# Side-chain substitutions in a minibinder against a CdiI immunity protein

The starting design is a helical minibinder of 69 residues that rests its third helix against the target, with a little support from its second. The target is a CdiI immunity protein domain-containing protein from Eubacteriales, and the sequence shown may be one domain of it.

Target: MLESEMRDDFINFLRGNFHQDIESVEDAIEEILDEGERDYLIYVTEFITIFLNSDISDENKINIVSENTAIYYEDKSQYIVLIMNILNSIKKKLETL

Starting design: SAEEAKRRAIRALEELEKAMLENGFDEEEFEDVRSQLKRMIENGASEPRFLVFAFYLERLARRTRKRGR

Here is the predicted structure of the unmutated complex.
């Protein structure tokens, strides 16, 4: 279950990094990796992992992501794939730090 | 440190206020983030929480400056 504080942090993470003025999803992810320091990236992996493993429905997970990003996917399952891709990218970056 | 991350978030809020004053002040949005930061300070938020919030505010300020043009 996502704690209230971590939910707020996840929402702020989404709104800050995936807004309507990004050049692309890929560019936004690269910016996270380039600008994020180690402790920030560790914390981001923690709250994303808790979110993905939470027992809330996939539909509610999708709504949280879609409502807090400016990204549109016709296939709504892609919102979960996005979060999984962000997590994997951050984990890979942390291995190099 | 939590204290350093807190100061970064406070500076980011100040930069956001300045950007909004120069480019169009959104009172509801600014009060929302100001009150959130105030609660985080009062509750003794951890360093990583302040870092996430500072990043958010910094990006919001950047976007506010860009949209004003």
């Amino acid at each position: 279950m996502l704690e209230s504080e971590m939910r707020d942090d996840f929402i702020n993470f989404l709104r800050g990094n995936f807004h309507q003025d990004i050049e692309s999803v890929e560019d936004a992810i690269e910016e996270i990796l380039d600008e994020g320091e180690r402790d920030y990236l560790i914390y981001v992996t923690e709250f994303i992992t808790i979110f993905l493993n939470s027992d809330i429905s996939d539909e509610n997970k999708i709504n949280i992501v879609s409502e807090n990003t400016a990204i549109y996917y016709e296939d709504k399952s892609q919102y979960i794939v996005l979060i999984m891709n962000i997590l994997n990218s951050i984990k890979k970056k942390l291995e190099t730090l | 440190s939590a204290e350093e991350a807190k100061r970064r978030a406070i500076r980011a809020l100040e930069e956001l206020e300045k950007a909004m004053l120069e480019n169009g002040f959104d009172e509801e949005e600014f009060e929302d983030v100001r009150s959130q930061l105030k609660r985080m300070i009062e509750n003794g938020a951890s360093e990583p929480r302040f870092l996430v919030f500072a990043f958010y505010l910094e990006r919001l300020a950047r976007r506010t400056r860009k949209r004003g043009r």

Early in binder helix 3, Arg49 pairs with target Glu5 and Asp9. Binder Pro48, Leu51, Val52 and Phe55 together cover target Tyr40 and Tyr43. Farther along, binder Tyr56 and Arg59 lie against target Gly16, and binder Arg63 reaches the target loop containing His19 and Asp21.

All structures and binding effects here are computed, and none has been measured. Each round makes substitutions in the current lead, which at first is the starting design.

## Round 1: F53Y+R63D+R67M

In binder helix 3, Phe53 touches target Asn12, Arg63 lies on target His19 and pairs with Asp21, and Arg67 grazes target Gln20 and Asp21. With all three replaced, predicted affinity decreases.

Tyr53 keeps its predecessor's contact, and Met67 finds no lasting partner. Asp63 puts a negative charge beside target Asp21, a plausible cause, although the three effects cannot be separated.

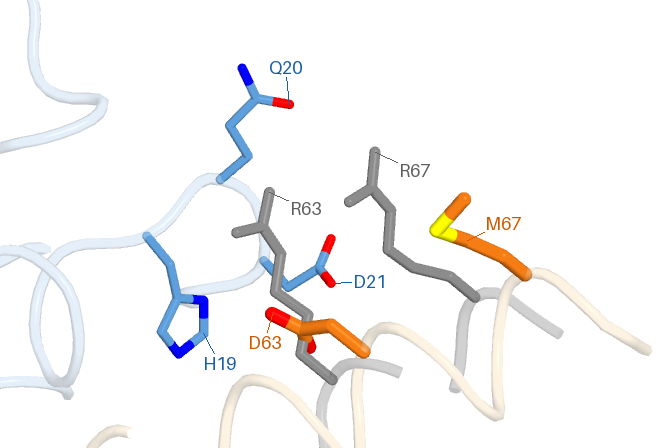
R63D and R67M near target His19, Gln20 and Asp21, with old side chains in gray, new ones in orange and target residues in blue. Dashes in these pictures mark polar contacts in a single prediction; a bond that most other predictions lack is treated as absent in the text.

## Round 2: Q36R+P48N+R59F

Gln36, in binder helix 2, hydrogen-bonds to target Asn12, and binder Pro48 rests on target Tyr43. Binder Arg59 touches target Gly16, hydrogen-bonds to Asn17 and forms a salt bridge with Glu35. The combination is strongly disfavored by the calculation.

The binder can no longer be placed reliably, so there are no new contacts to interpret and no single substitution to blame.

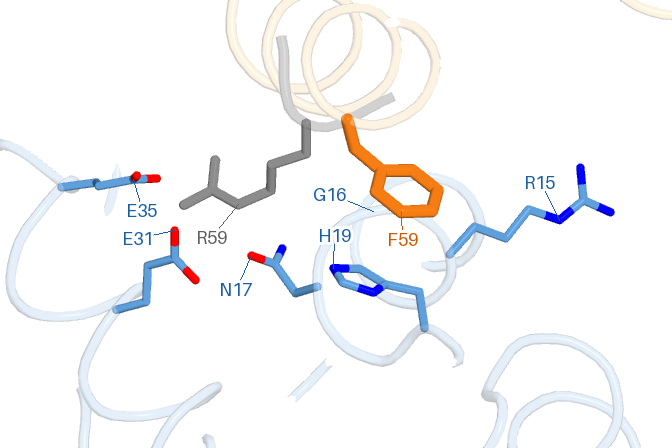
R59F with target Gly16, Asn17, Glu35 and their neighbors.

## Round 3: F55I

Binder Phe55 spreads its ring over target Glu35, Gly36 and Tyr40. Isoleucine leaves predicted affinity about the same and is not kept.

Ile55 touches only target Tyr40, while binder Arg59 gains a salt bridge to target Glu31. A smaller hydrophobic side chain may suffice here, or the new bridge may offset a loss.

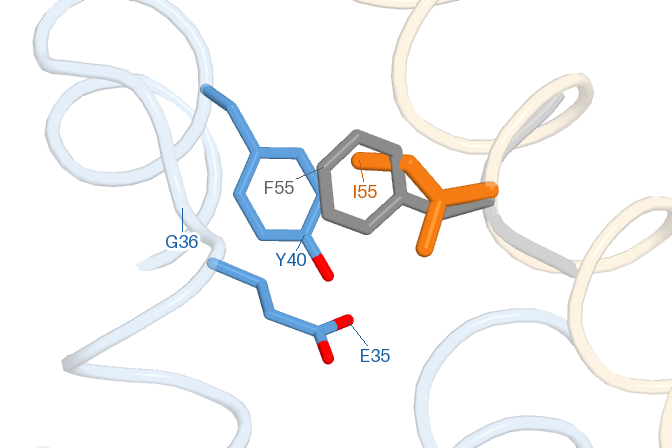
F55I beside target Glu35, Gly36 and Tyr40.

## Round 4: R8Q+F55Y+Y56Q

Arg8, in binder helix 1, only brushes target Glu37. Binder Phe55 covers the patch around target Tyr40, and binder Tyr56 lies across target Asn12, Arg15 and Gly16. The modelled interface deteriorates severely.

No dependable arrangement of the complex emerges. Removing the ring at 56 or adding a hydroxyl at 55 could disturb packing, but this round isolates neither.

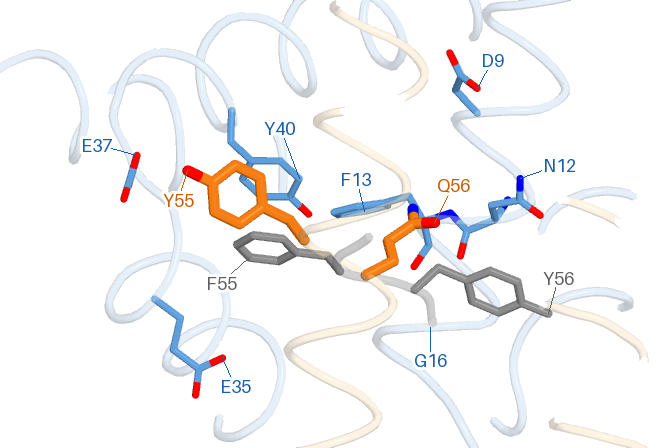
F55Y and Y56Q among target residues including Asn12, Gly16, Glu35 and Tyr40.

## Round 5: R59S

Binder Arg59, which contacts target Gly16, Asn17 and Glu35, now becomes serine. Predicted affinity increases greatly, and this variant becomes the current lead.

Ser59 sits against target Gly16 and hydrogen-bonds to its backbone. Binder Val52 gains contact with target Phe13, and binder Arg63 bonds to the backbone of target Arg15. Glycine leaves the target's main chain accessible, so a short side chain opposite it probably lets the helix seat better. That apparently outweighs the lost contacts, including salt bridges from binder Arg59 to target Glu35 and from binder Arg62 to target Glu31.

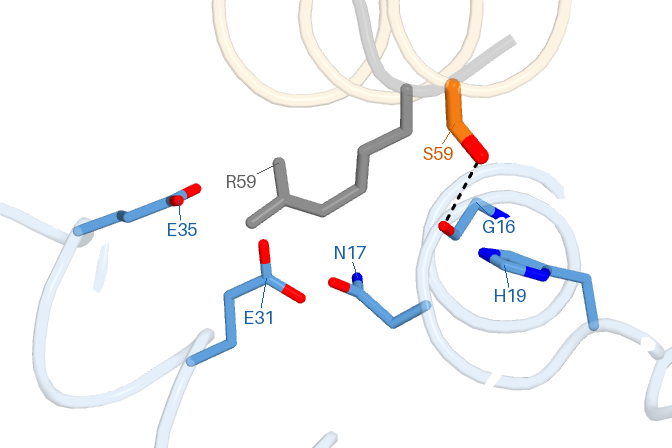
R59S with target Gly16, Asn17, His19, Glu31 and Glu35.

## Round 6: R49K

Binder Arg49 lies against target Glu5, Asp9 and Tyr43, forming salt bridges with both acids. With lysine in its place, predicted affinity decreases sharply.

Lys49 retains target Asp9 and Tyr43 but loses Glu5. Positive charge alone seems insufficient: arginine's broad guanidinium group can span two carboxylates more readily than lysine's single amino group.

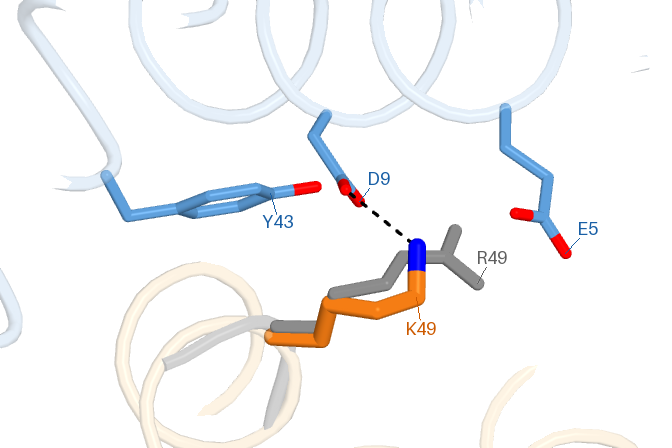
R49K facing target Glu5, Asp9 and Tyr43.

## Round 7: R63H

In the current lead, binder Arg63 hydrogen-bonds to the backbone of target Arg15 and rests on His19 and Asp21. The calculation heavily disfavors histidine here.

His63 gives up those contacts and touches only target Gln20. It is probably too short to reach the backbone site that arginine uses.

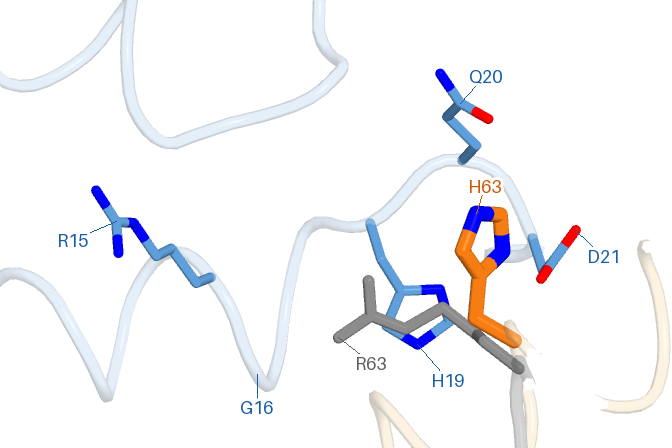
R63H near target Arg15, His19, Gln20 and Asp21.

## Round 8: R49P

Proline replaces binder Arg49, the partner of target Glu5, Asp9 and Tyr43. The modelled interface deteriorates markedly.

Pro49 keeps only the contact with target Tyr43. Proline can also strain a helix, but the missing salt bridges offer a simpler explanation that fits the lysine result too.

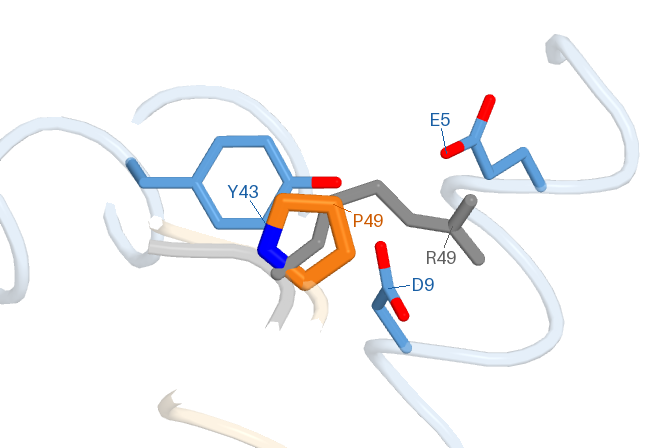
R49P with target Glu5, Asp9 and Tyr43.

## Round 9: Q36M+P48K+R63W

Binder Gln36 bonds to target Asn12, binder Pro48 meets target Tyr43, and binder Arg63 engages target Arg15, His19 and Asp21. Changing them together brings a large decrease in predicted affinity.

Met36 hardly reaches target Asn12. Lys48 touches target Met1 and Tyr43 and pairs with Glu46, while Trp63 hydrogen-bonds to target His19 in place of the Arg15 backbone. Meanwhile binder Arg49, Leu51 and Val52 lose their packing against target Tyr43, Tyr40 and Phe13, respectively. The new polar contacts seem to be poor compensation for a loosened center.

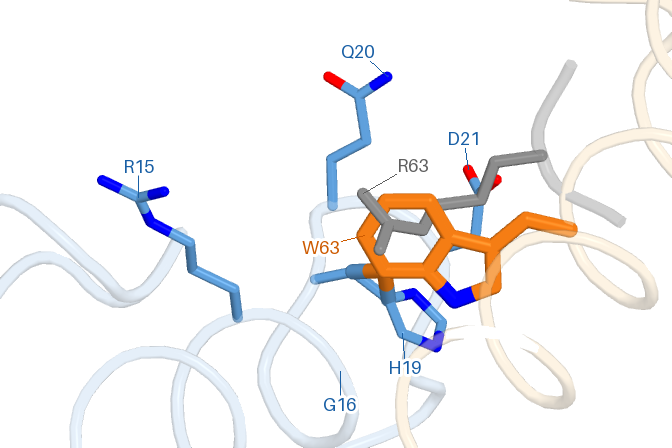
R63W beside target Arg15, His19, Gln20 and Asp21.

## Round 10: F50Y+L57I+R69Q

Binder Phe50 and Leu57 lie in helix 3, and Arg69 ends the chain. None is in regular contact with the target. The trio is favored by the calculation and joins R59S in the current lead.

The new side chains also stay clear of the target, and binder Phe53 eases away from target Asn12. The contacts do not explain the gain. An effect on the binder's own fold is possible, but cannot be assigned to any one substitution.

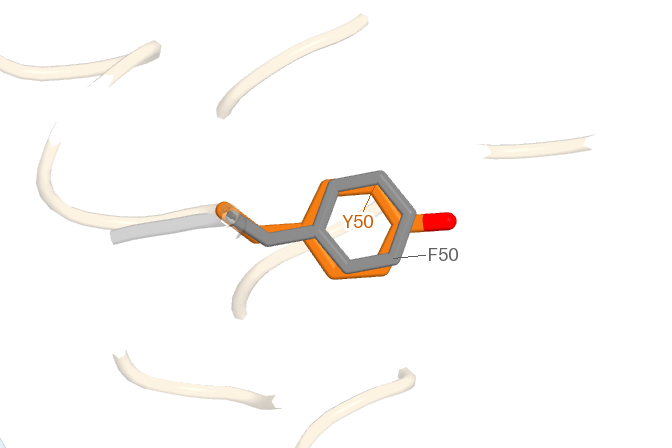
F50Y, with no target residue close enough to be drawn.

## Round 11: Y56Q

Binder Tyr56, lying over target Asn12, Arg15 and Gly16, is now replaced on its own. Predicted affinity decreases steeply.

Gln56 still touches target Asn12 and Gly16 but misses Arg15. Binder Ser59 also loses its packing against target Gly16, and binder Arg63 its bond to the target backbone. The broad ring probably seats this whole stretch of helix, and its loss may have contributed in round 4.

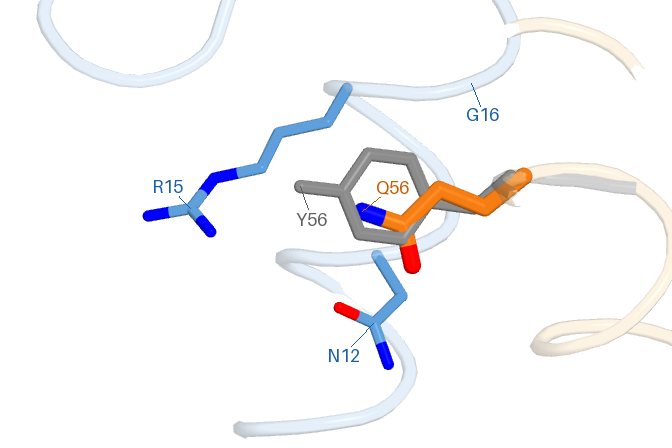
Y56Q against target Asn12, Arg15 and Gly16.

## Round 12: R49V

Valine takes the place of binder Arg49 opposite target Glu5, Asp9 and Tyr43. This substitution is strongly disfavored by the calculation.

Like proline, Val49 reaches target Tyr43 alone. A short nonpolar side chain offers the two acids nothing, which likely accounts for the loss.

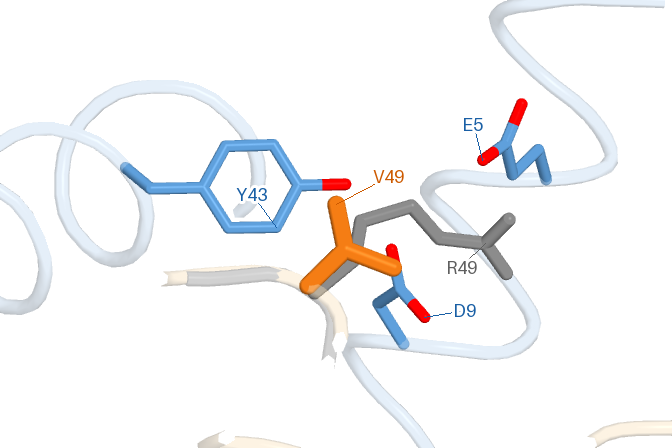
R49V opposite target Glu5, Asp9 and Tyr43.

## Round 13: F53L

In the current lead, binder Phe53 makes only glancing contact with target Asn12. With leucine the modelled interface improves, and F53L is carried forward.

Leu53 is just as marginal a contact, but Asp32 in binder helix 2 now forms a salt bridge with target Arg15. The benefit may be indirect, with the smaller side chain leaving room for that pair to meet.

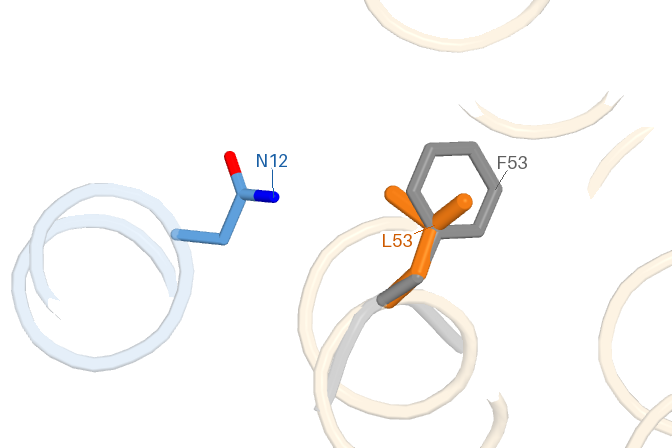
F53L next to target Asn12.

## Round 14: E29L+P48L+S59A

Glu29 in binder helix 2 has no stable target partner. Binder Pro48 touches target Tyr43, and binder Ser59 hydrogen-bonds to target His19 and the Gly16 backbone. Predicted affinity is essentially unchanged, so the current lead stays.

Leu29 remains off the interface, and Leu48 covers target Asp39, Tyr40 and Tyr43. Ala59 fits against target Gly16 without hydrogen bonds, and binder Arg63 gains a salt bridge to target Asp21. Small size may matter more than the hydroxyl at 59, although gains elsewhere could mask a cost.

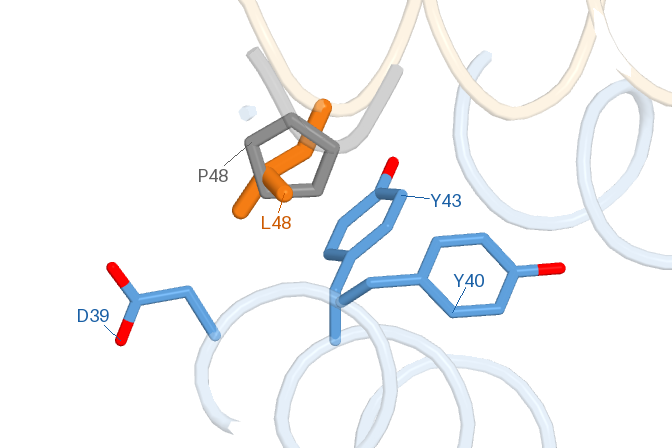
P48L with target Asp39, Tyr40 and Tyr43.

## Round 15: R49L

Binder Arg49, still bridging target Glu5 and Asp9 beside Tyr43, becomes leucine. The result is a large decrease in predicted affinity.

The binder's position is too uncertain to show contacts. Together with lysine, proline and valine, leucine suggests that this site depends on engaging both acids.

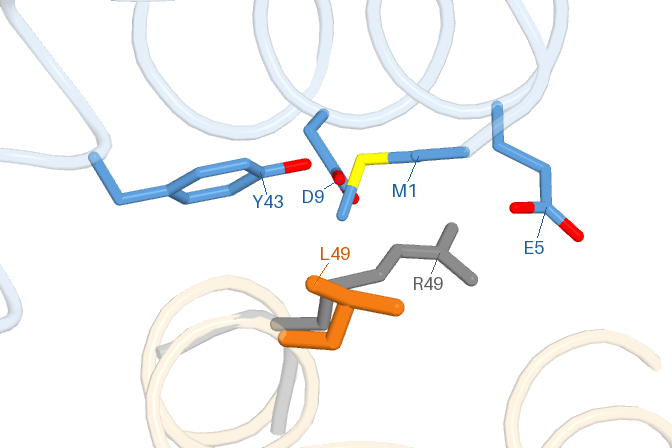
R49L near target Met1, Glu5, Asp9 and Tyr43.

## Round 16: E14K

Glu14 in binder helix 1 makes no persistent contact with the target. The calculation is about neutral toward reversing its charge, and the substitution is not kept.

Lys14 likewise has no target partner, which probably explains the indifference.

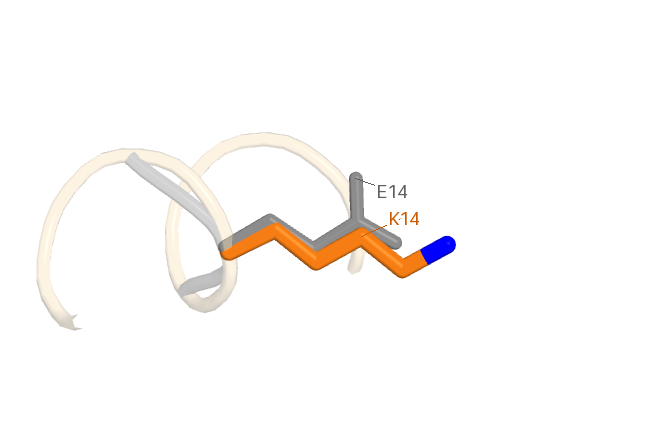
E14K, with no target residue near enough to appear.

## The final design

The best design overall carries F50Y+F53L+L57I+R59S+R69Q. Its predicted affinity is far above that of the start, and its interface is modelled with confidence.

Final sequence: SAEEAKRRAIRALEELEKAMLENGFDEEEFEDVRSQLKRMIENGASEPRYLVLAFYIESLARRTRKRGQ

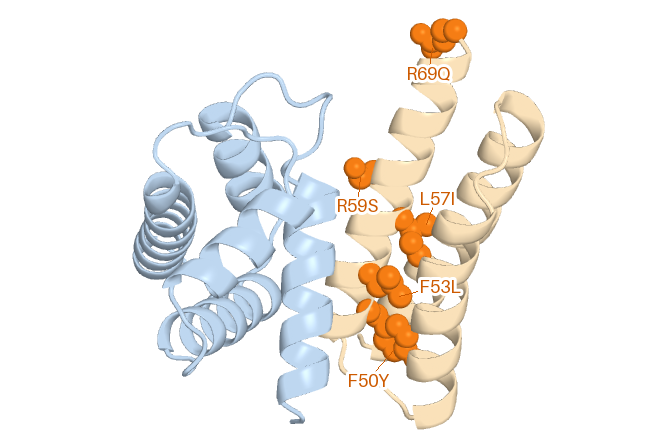
The whole final complex, with the target in pale blue, the binder in pale orange and side chains that differ from the start as orange spheres.

## What this target wants from a binder

The predictions favor a helix anchored at three binder positions. Arginine at 49 bridges target Glu5 and Asp9, tyrosine at 56 covers target Asn12, Arg15 and Gly16, and arginine at 63 reaches the target's Arg15 backbone and the adjoining loop. At binder position 59, opposite target Gly16, they favor a small residue, with serine the best supported.

Around these, the preferred models keep hydrophobic side chains at binder positions 48, 51, 52 and 55, over target Phe13, Tyr40 and Tyr43, with some freedom of shape at 55. Leucine is favored over phenylalanine at 53, and binder Asp32 and Gln36 add polar links to target Arg15 and Asn12.

The calculations argue against bulk at 59, loss of the ring at 56, and replacement of either anchoring arginine, even by lysine at 49. Although the target is acidic, they appear to reward a well-seated helix with precisely placed charges more than simply having more salt bridges.